User: The target is a LysR substrate-binding domain-containing protein from Pseudomonadota: MPLDMIAVPFGGPLRFLTVAAPDYLASHPAPTVPDELRSHRCIRQRLPSGKLYQWEFEQAGEIRTVDVPVVLTLDHNGMMVEAAVAGMGIAYVTEKAAAEAVQKGKLVLVLESWCPPASGLCLYYPGRRHVPAGLRAFIDVLSAQLPN

The starting design is a 67-residue minibinder: SRRRLIRAYAHDKIEQTAAELRRRGFTVTVEEHFVGDNPNPVWEIDVDGFLFFLGAPDSRSDVEALR

This is the structural model for those sequences.
Amino acid sequence: MPLDMIAVPFGGPLRFLTVAAPDYLASHPAPTVPDELRSHRCIRQRLPSGKLYQWEFEQAGEIRTVDVPVVLTLDHNGMMVEAAVAGMGIAYVTEKAAAEAVQKGKLVLVLESWCPPASGLCLYYPGRRHVPAGLRAFIDVLSAQLPN
Amino acid sequence: SRRRLIRAYAHDKIEQTAAELRRRGFTVTVEEHFVGDNPNPVWEIDVDGFLFFLGAPDSRSDVEALR
Repeated sequence: MPLDMIAVPFGGPLRFLTVAAPDYLASHPAPTVPDELRSHRCIRQRLPSGKLYQWEFEQAGEIRTVDVPVVLTLDHNGMMVEAAVAGMGIAYVTEKAAAEAVQKGKLVLVLESWCPPASGLCLYYPGRRHVPAGLRAFIDVLSAQLPN
Repeated sequence: SRRRLIRAYAHDKIEQTAAELRRRGFTVTVEEHFVGDNPNPVWEIDVDGFLFFLGAPDSRSDVEALR
């Protein structure tokens, strides 16, 4: 058998929410299932890779991925929240990023039952007397991107 | 039921980490695997010849299957 695997958890559960301003929903009735997002204006995130962040939904074991129509593409959850508050459309952002706006009633959740908490990450590596420089660098960089 | 990773989120964070390590002069490869009927992938990562994995907290048996 190989060396024992060491497991290092990275952060707790992560949750993404679809959110929109009440004013937007007054003229664009809230979707009841993920596929209805195809008739909405959606604020999408451009990742550093250049790809658009994929919208994934799950309810009772059913998984849906929706390629939603784009009204605006932004590269930061904070700006996406601001655009959603302005009534530009539905944004798919972390719960943490949306928390203040939701608490203040500036944004409301849509498709809430399709947005369960997701698993965090865990690092698995063979036990070593000294952690290799490459693994240490990977841990340090990844940890900086996964705040609690 | 098993709590799912958001695959695109995890993939983005892994790609960003790999890109930064490459800028620092490391040789990095990343390979995504689905093991059995587990909906959560495991990422096999090599940095300068050292192999390790990322996955969900309950992915240990999947990782062991890949070793």

Where does it sit?

Reply: Its third strand pairs with the target strand carrying Cys122 and Tyr124. Its first helix lies against target Phe138, Val141 and Leu142, and its N-terminal loop runs past target Phe16 and Ser119. Every structure and binding outcome here is computed, not measured.

User: I'm tempted to drop R4L/I6A/F52I from the panel. Would that mean missing a better binder?

Reply: No, predicted binding is about the same, so the start remains the reference. Binder Leu4 loses the salt bridge to target Glu58 but keeps the backbone hydrogen bond with Ser119. Binder Ala6 still reaches target Phe16, and binder Ile52 meets the same hydrophobic patch as the phenylalanine, suggesting a ring is optional there.

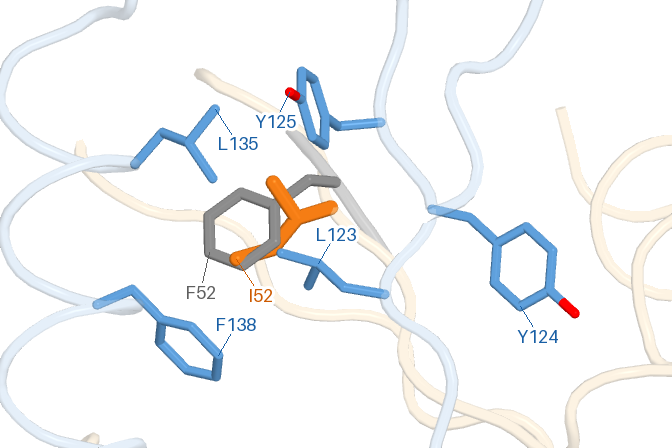
F52I near target Leu123, Tyr125, Leu135 and Phe138, with the old side chain gray, the new one orange and target residues blue. Throughout, dashed lines are the polar contacts of just the one model drawn; only those that persist from model to model count as bonds in the text.

User: Would you expect I6P to loosen the binder's hold?

Reply: No, the modelled hold is unchanged, and the reference stays. In the binder's opening loop, proline keeps target Phe16 and exchanges Ala118 for Leu14, apparently an even trade of nonpolar contacts.

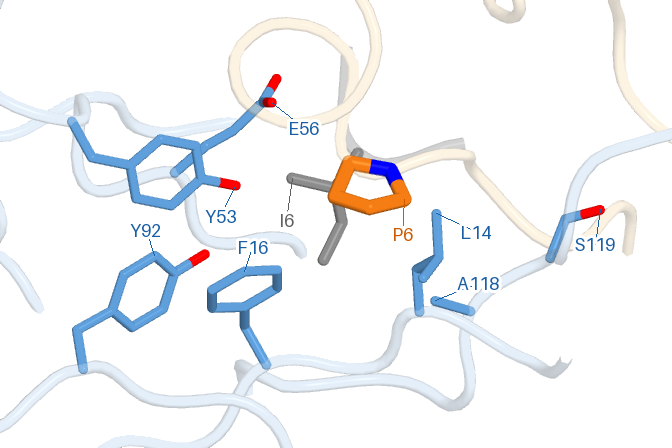
I6P near target Leu14, Phe16 and Ala118.

User: What does K13L do to affinity?

Reply: It raises predicted affinity and becomes the reference. In the binder's first helix, lysine touches target Gln145 and Leu146, while leucine keeps only Gln145. Binder Arg4 also gains a salt bridge to target Glu56. Removing a charge beside a largely hydrophobic target helix may be what helps.

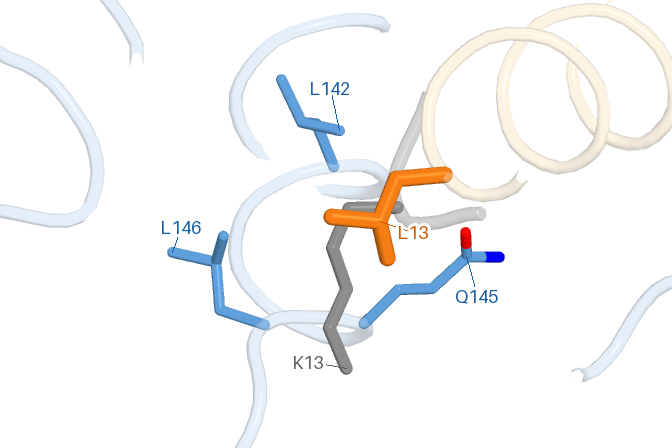
K13L beside target Leu142, Gln145 and Leu146.

User: Would I miss a better binder by dropping A56S?

Reply: No, drop it; predicted binding declines. This residue in the binder's third strand keeps its backbone hydrogen bond to target Tyr124, but the hydroxyl finds no target partner. Binder Arg4 loses its salt bridges to target Glu56 and Glu58, so the effect may spread beyond the strand.

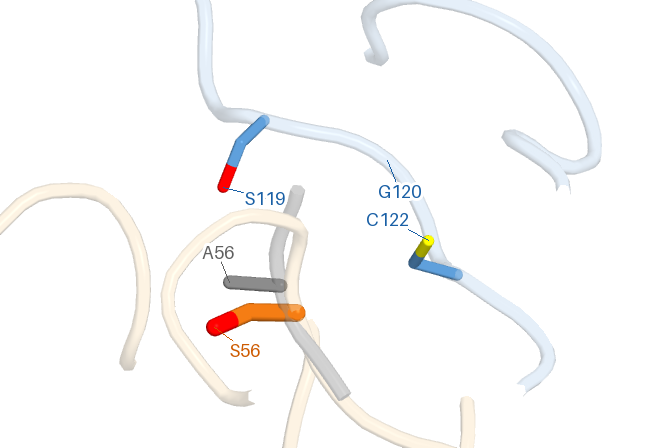
A56S near target Ser119, Gly120 and Cys122.

User: Should R3S/L5N/I6V loosen the hold?

Reply: Yes, it loosens in the prediction. Binder Asn5 leaves target Ser119 and Leu121 to hydrogen-bond around Tyr53 and Glu56, and binder Ser3 also turns to target Glu56. Binder Val6 loses target Phe16, and binder Arg4 loses its backbone bond with target Ser119. The new polar contacts seem a poor replacement, though no single substitution can be blamed.

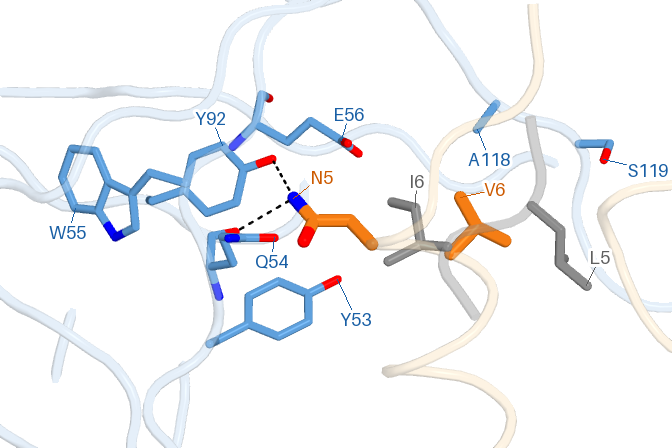
L5N and I6V near target Tyr53, Glu56 and Ser119, with the old binder laid onto the new pose.

User: How does R4Y/T17I affect affinity?

Reply: It lowers computed affinity. Binder Tyr4 only grazes target Ala118 and Ser119, giving up arginine's salt bridges and backbone bond. Binder Ile17 meets target Phe138, Val141 and Leu142 just as threonine does. The loop is the likelier cause, but this trial cannot separate the two.

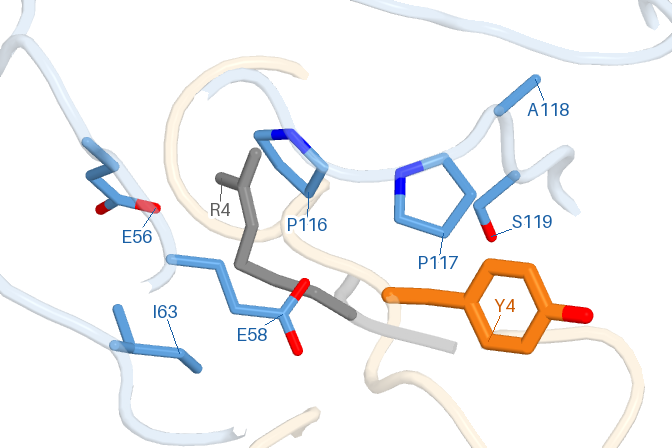
R4Y near target Glu56, Glu58 and Ser119.

User: I'm tempted to drop A65E. Would I miss anything?

Reply: No, it is predicted to bind worse. Neither residue at this position in the binder's second helix steadily touches the target. Elsewhere, binder Arg4 loses target Glu56 and binder Leu5 loses target Leu121, but the contacts don't explain why.

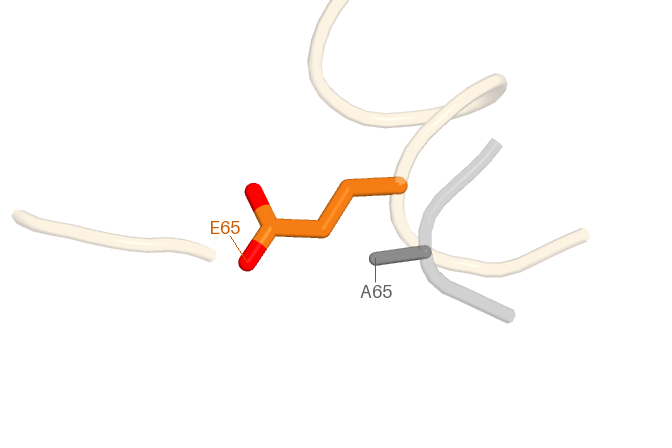
A65E, with no target residue close enough to be drawn.

User: Would you expect R4Y alone to loosen the hold?

Reply: Yes, the predicted hold loosens. The binder's tyrosine hydrogen-bonds to target Glu56 and touches Ile63, but the salt bridges and the backbone bond with Ser119 disappear. Since leucine is tolerated here in the first trial, an ill-fitting ring may matter more than the lost charge.

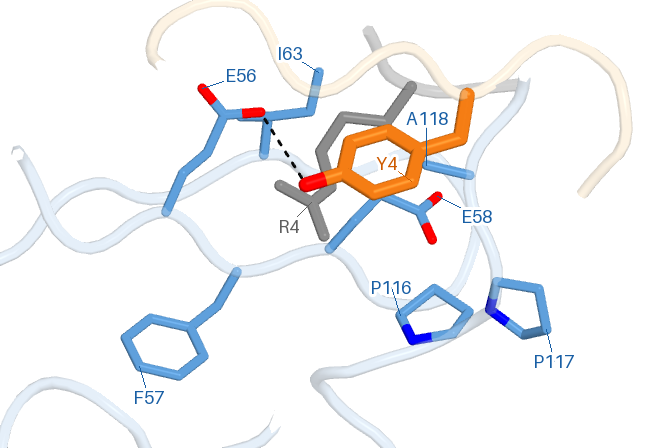
R4Y near target Glu56, Glu58 and Ile63.

User: What does F53K do to affinity?

Reply: It lowers predicted affinity. The binder's strand keeps its backbone bond with target Tyr124, yet the pose shifts and binder Arg4 loses its salt bridges. The aromatic ring may help seat the binder in a way that flexible, charged lysine cannot.

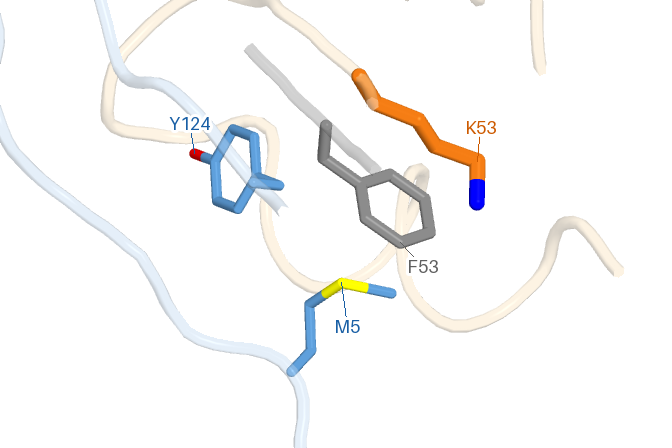
F53K beside target Met5 and Tyr124.

User: Would dropping I6P/A8Q/Y9F mean missing a better binder?

Reply: Yes, keep it; it is predicted to bind better and becomes the reference. In the binder's first helix, Phe9 gives up target Leu47 but adds Leu14, Phe16 and Leu146, nonpolar neighbors that should suit a ring without a hydroxyl. Binder Pro6 also reaches target Leu14, while binder Gln8 hydrogen-bonds to target Glu56 and the Gln54 backbone. I6P alone is neutral earlier, but the credit here belongs to the combination.

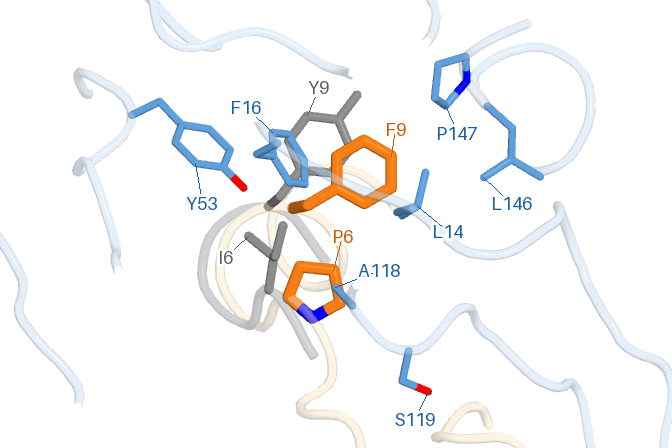
Y9F and I6P among target Leu14, Phe16, Tyr53 and Leu146.

User: Do you expect F53Y to loosen the hold?

Reply: No, the computed hold is unchanged, so the reference stays. Like phenylalanine, the binder's tyrosine rests against target Met5 and keeps the backbone bond with Tyr124. That fits a preference for a ring, with the hydroxyl adding little.

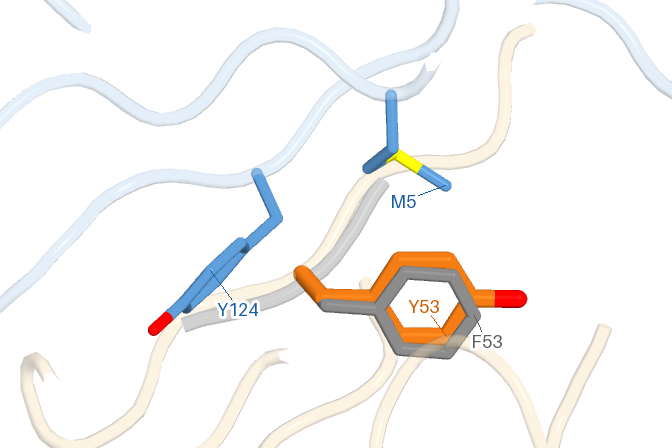
F53Y beside target Met5 and Tyr124.

User: What does R60A/R67W do to affinity?

Reply: Nothing meaningful; predicted affinity holds steady, and neither is kept. The binder's arginines give up hydrogen bonds to the backbone of target Met5 and Leu3. Binder Ala60 makes little contact, while the binder's terminal Trp67 lies against target Pro2, Met5 and Pro126. Either those bonds matter little or the new packing offsets them.

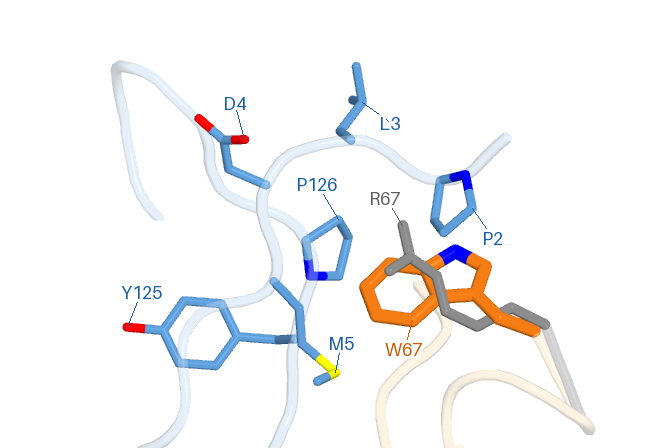
R67W near target Pro2, Met5 and Pro126.

User: I'm inclined to drop R4Y/R60L. Would I lose a better binder?

Reply: No, modelled binding declines. This time binder Tyr4 keeps the backbone bond with target Ser119 and hydrogen-bonds to Glu56, but binder Pro6 loses target Ala118 and binder Phe9 loses target Leu146. Binder Leu60 trades a bond to target Met5 for contact with Tyr124. Given its earlier showing, the tyrosine is the likelier cause.

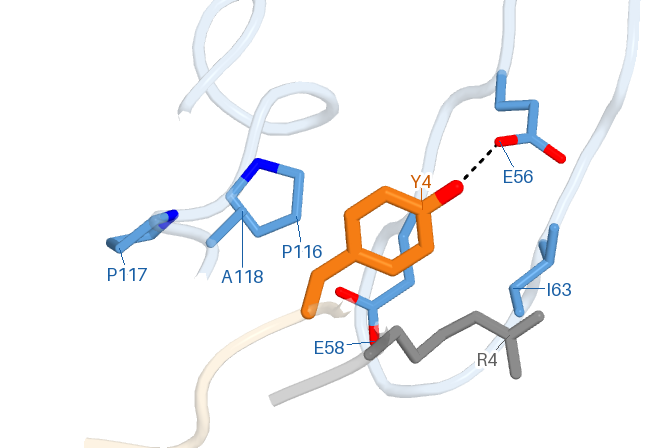
R4Y near target Glu56, Ile63, Pro116 and Ala118.

User: Would you expect D12Q to loosen the hold?

Reply: No, the predicted hold is unchanged, and the reference stands. In the binder's first helix, glutamine keeps aspartate's contact with target Leu47 and adds Pro48. This target loop seems not to need a negative charge opposite it.

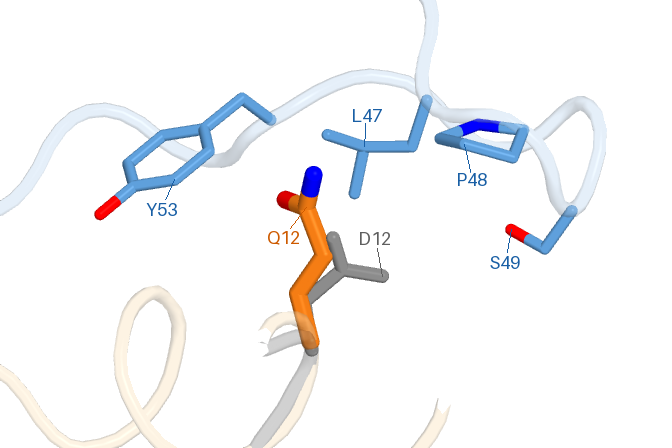
D12Q beside target Leu47, Pro48 and Ser49.

User: What does Q8E/P57E do to affinity?

Reply: It raises predicted affinity, making it the reference. Binder Glu8 keeps the bond to the target's Gln54 backbone but loses the one to Glu56. Just past the binder's third strand, Glu57 keeps the backbone bond to target Tyr124, adds one to Ser119 and touches Gly120. Unlike proline, glutamate has a backbone NH to donate, which may help, though neither substitution is isolated.

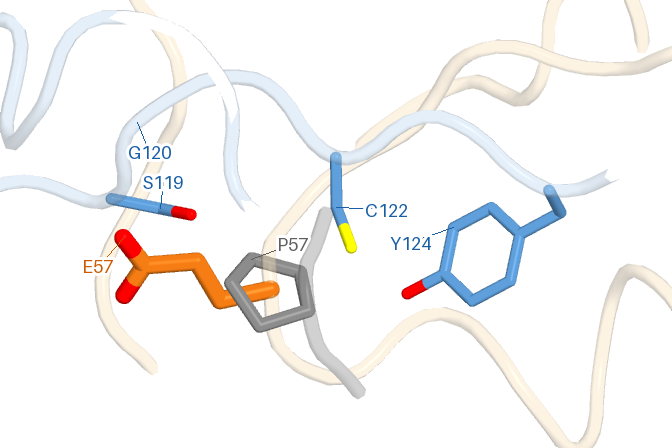
P57E near target Ser119, Gly120 and Tyr124.

User: Would leaving out F50H/A56N mean missing a better binder?

Reply: No, leave it out; predicted binding declines. Binder Phe50 nestles among target Tyr125, Pro126, Arg128, Pro132 and Leu135, whereas the more polar histidine keeps only Pro132. Binder Asn56 gains a hydrogen bond to target Ser119, but serine at that position also fares worse, so either substitution could contribute.

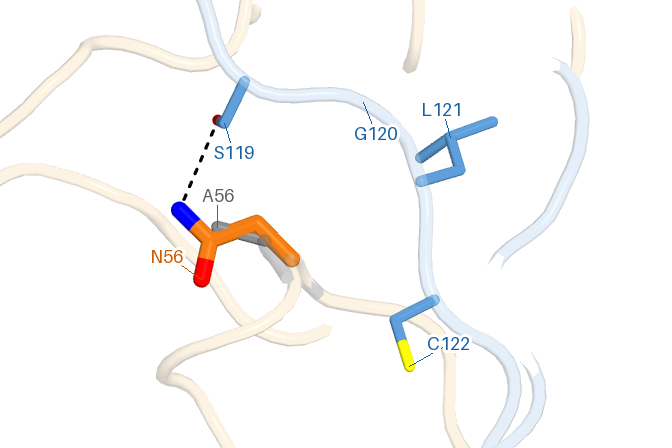
A56N near target Ser119, Gly120 and Cys122.

User: Is V63I likely to loosen the hold?

Reply: No, the modelled hold is about the same, and the reference stays. In the binder's second helix, isoleucine keeps target Tyr124 but loses Met5. The extra methylene appears to offer nothing.

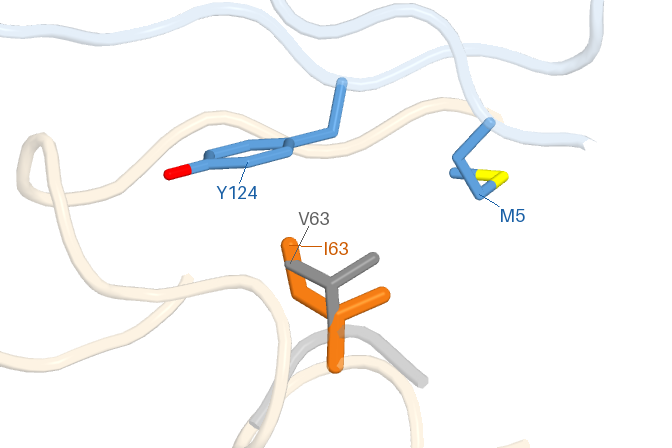
V63I beside target Met5 and Tyr124.

User: What does F53Y do to affinity in this reference?

Reply: Nothing meaningful; computed affinity holds steady, so it is not kept. The binder's tyrosine loses target Met5 here but retains the backbone bond with Tyr124. Again, either ring seems to serve.

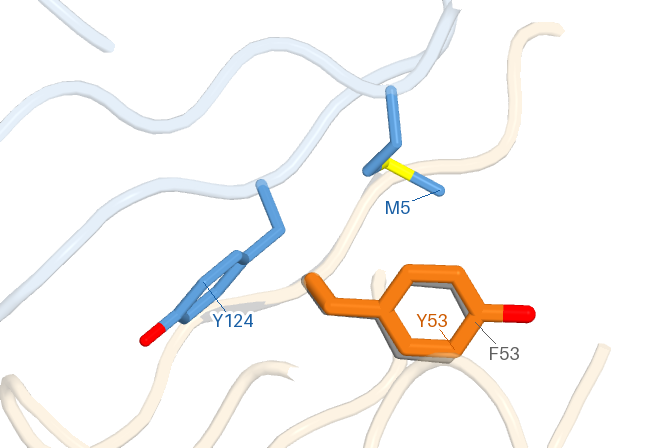
F53Y near target Met5 and Tyr124.

User: Which design is best overall?

Reply: The one carrying I6P/A8E/Y9F/K13L/P57E. It is predicted to bind far better than the start, with a confidently modelled interface.

Its sequence is: SRRRLPREFAHDLIEQTAAELRRRGFTVTVEEHFVGDNPNPVWEIDVDGFLFFLGAEDSRSDVEALR

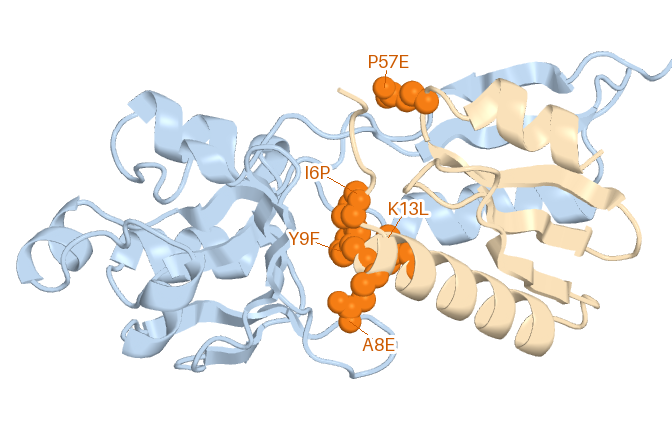
The whole final complex, with the target pale blue, the binder pale orange and side chains that differ from the start as orange spheres.

User: So what does this target want from a binder?

Reply: The predictions favor a paired strand flanked by hydrophobic side chains. Binder residues 53 and 55 to 57 make backbone bonds to target Cys122, Tyr124 and Ser119. Binder Phe50, Phe52 and Leu54, with Thr17 and Leu21, cover the nonpolar surface running from target Leu123 and Tyr125 to Phe138 and Leu142. Binder position 52 appears to accept isoleucine, while 53 favors an aromatic ring and 56 alanine.

In the binder's first helix, the predictions favor leucine over lysine at 13. As parts of combinations, they also favor Pro6 and Phe9 against target Leu14 and Phe16, and glutamates at binder positions 8 and 57. Binder Arg4 and Leu5 hold the opening loop beside target Ser119, while binder positions 12, 60, 63 and 67 tolerate some change.

On the binder, the predictions argue against tyrosine at 4, lysine at 53, serine at 56 and glutamate at 65, and less directly against polar replacements for Leu5 and Phe50. An added hydrogen bond is no guarantee of better predicted binding, especially when backbone pairing or hydrophobic contact is lost with it.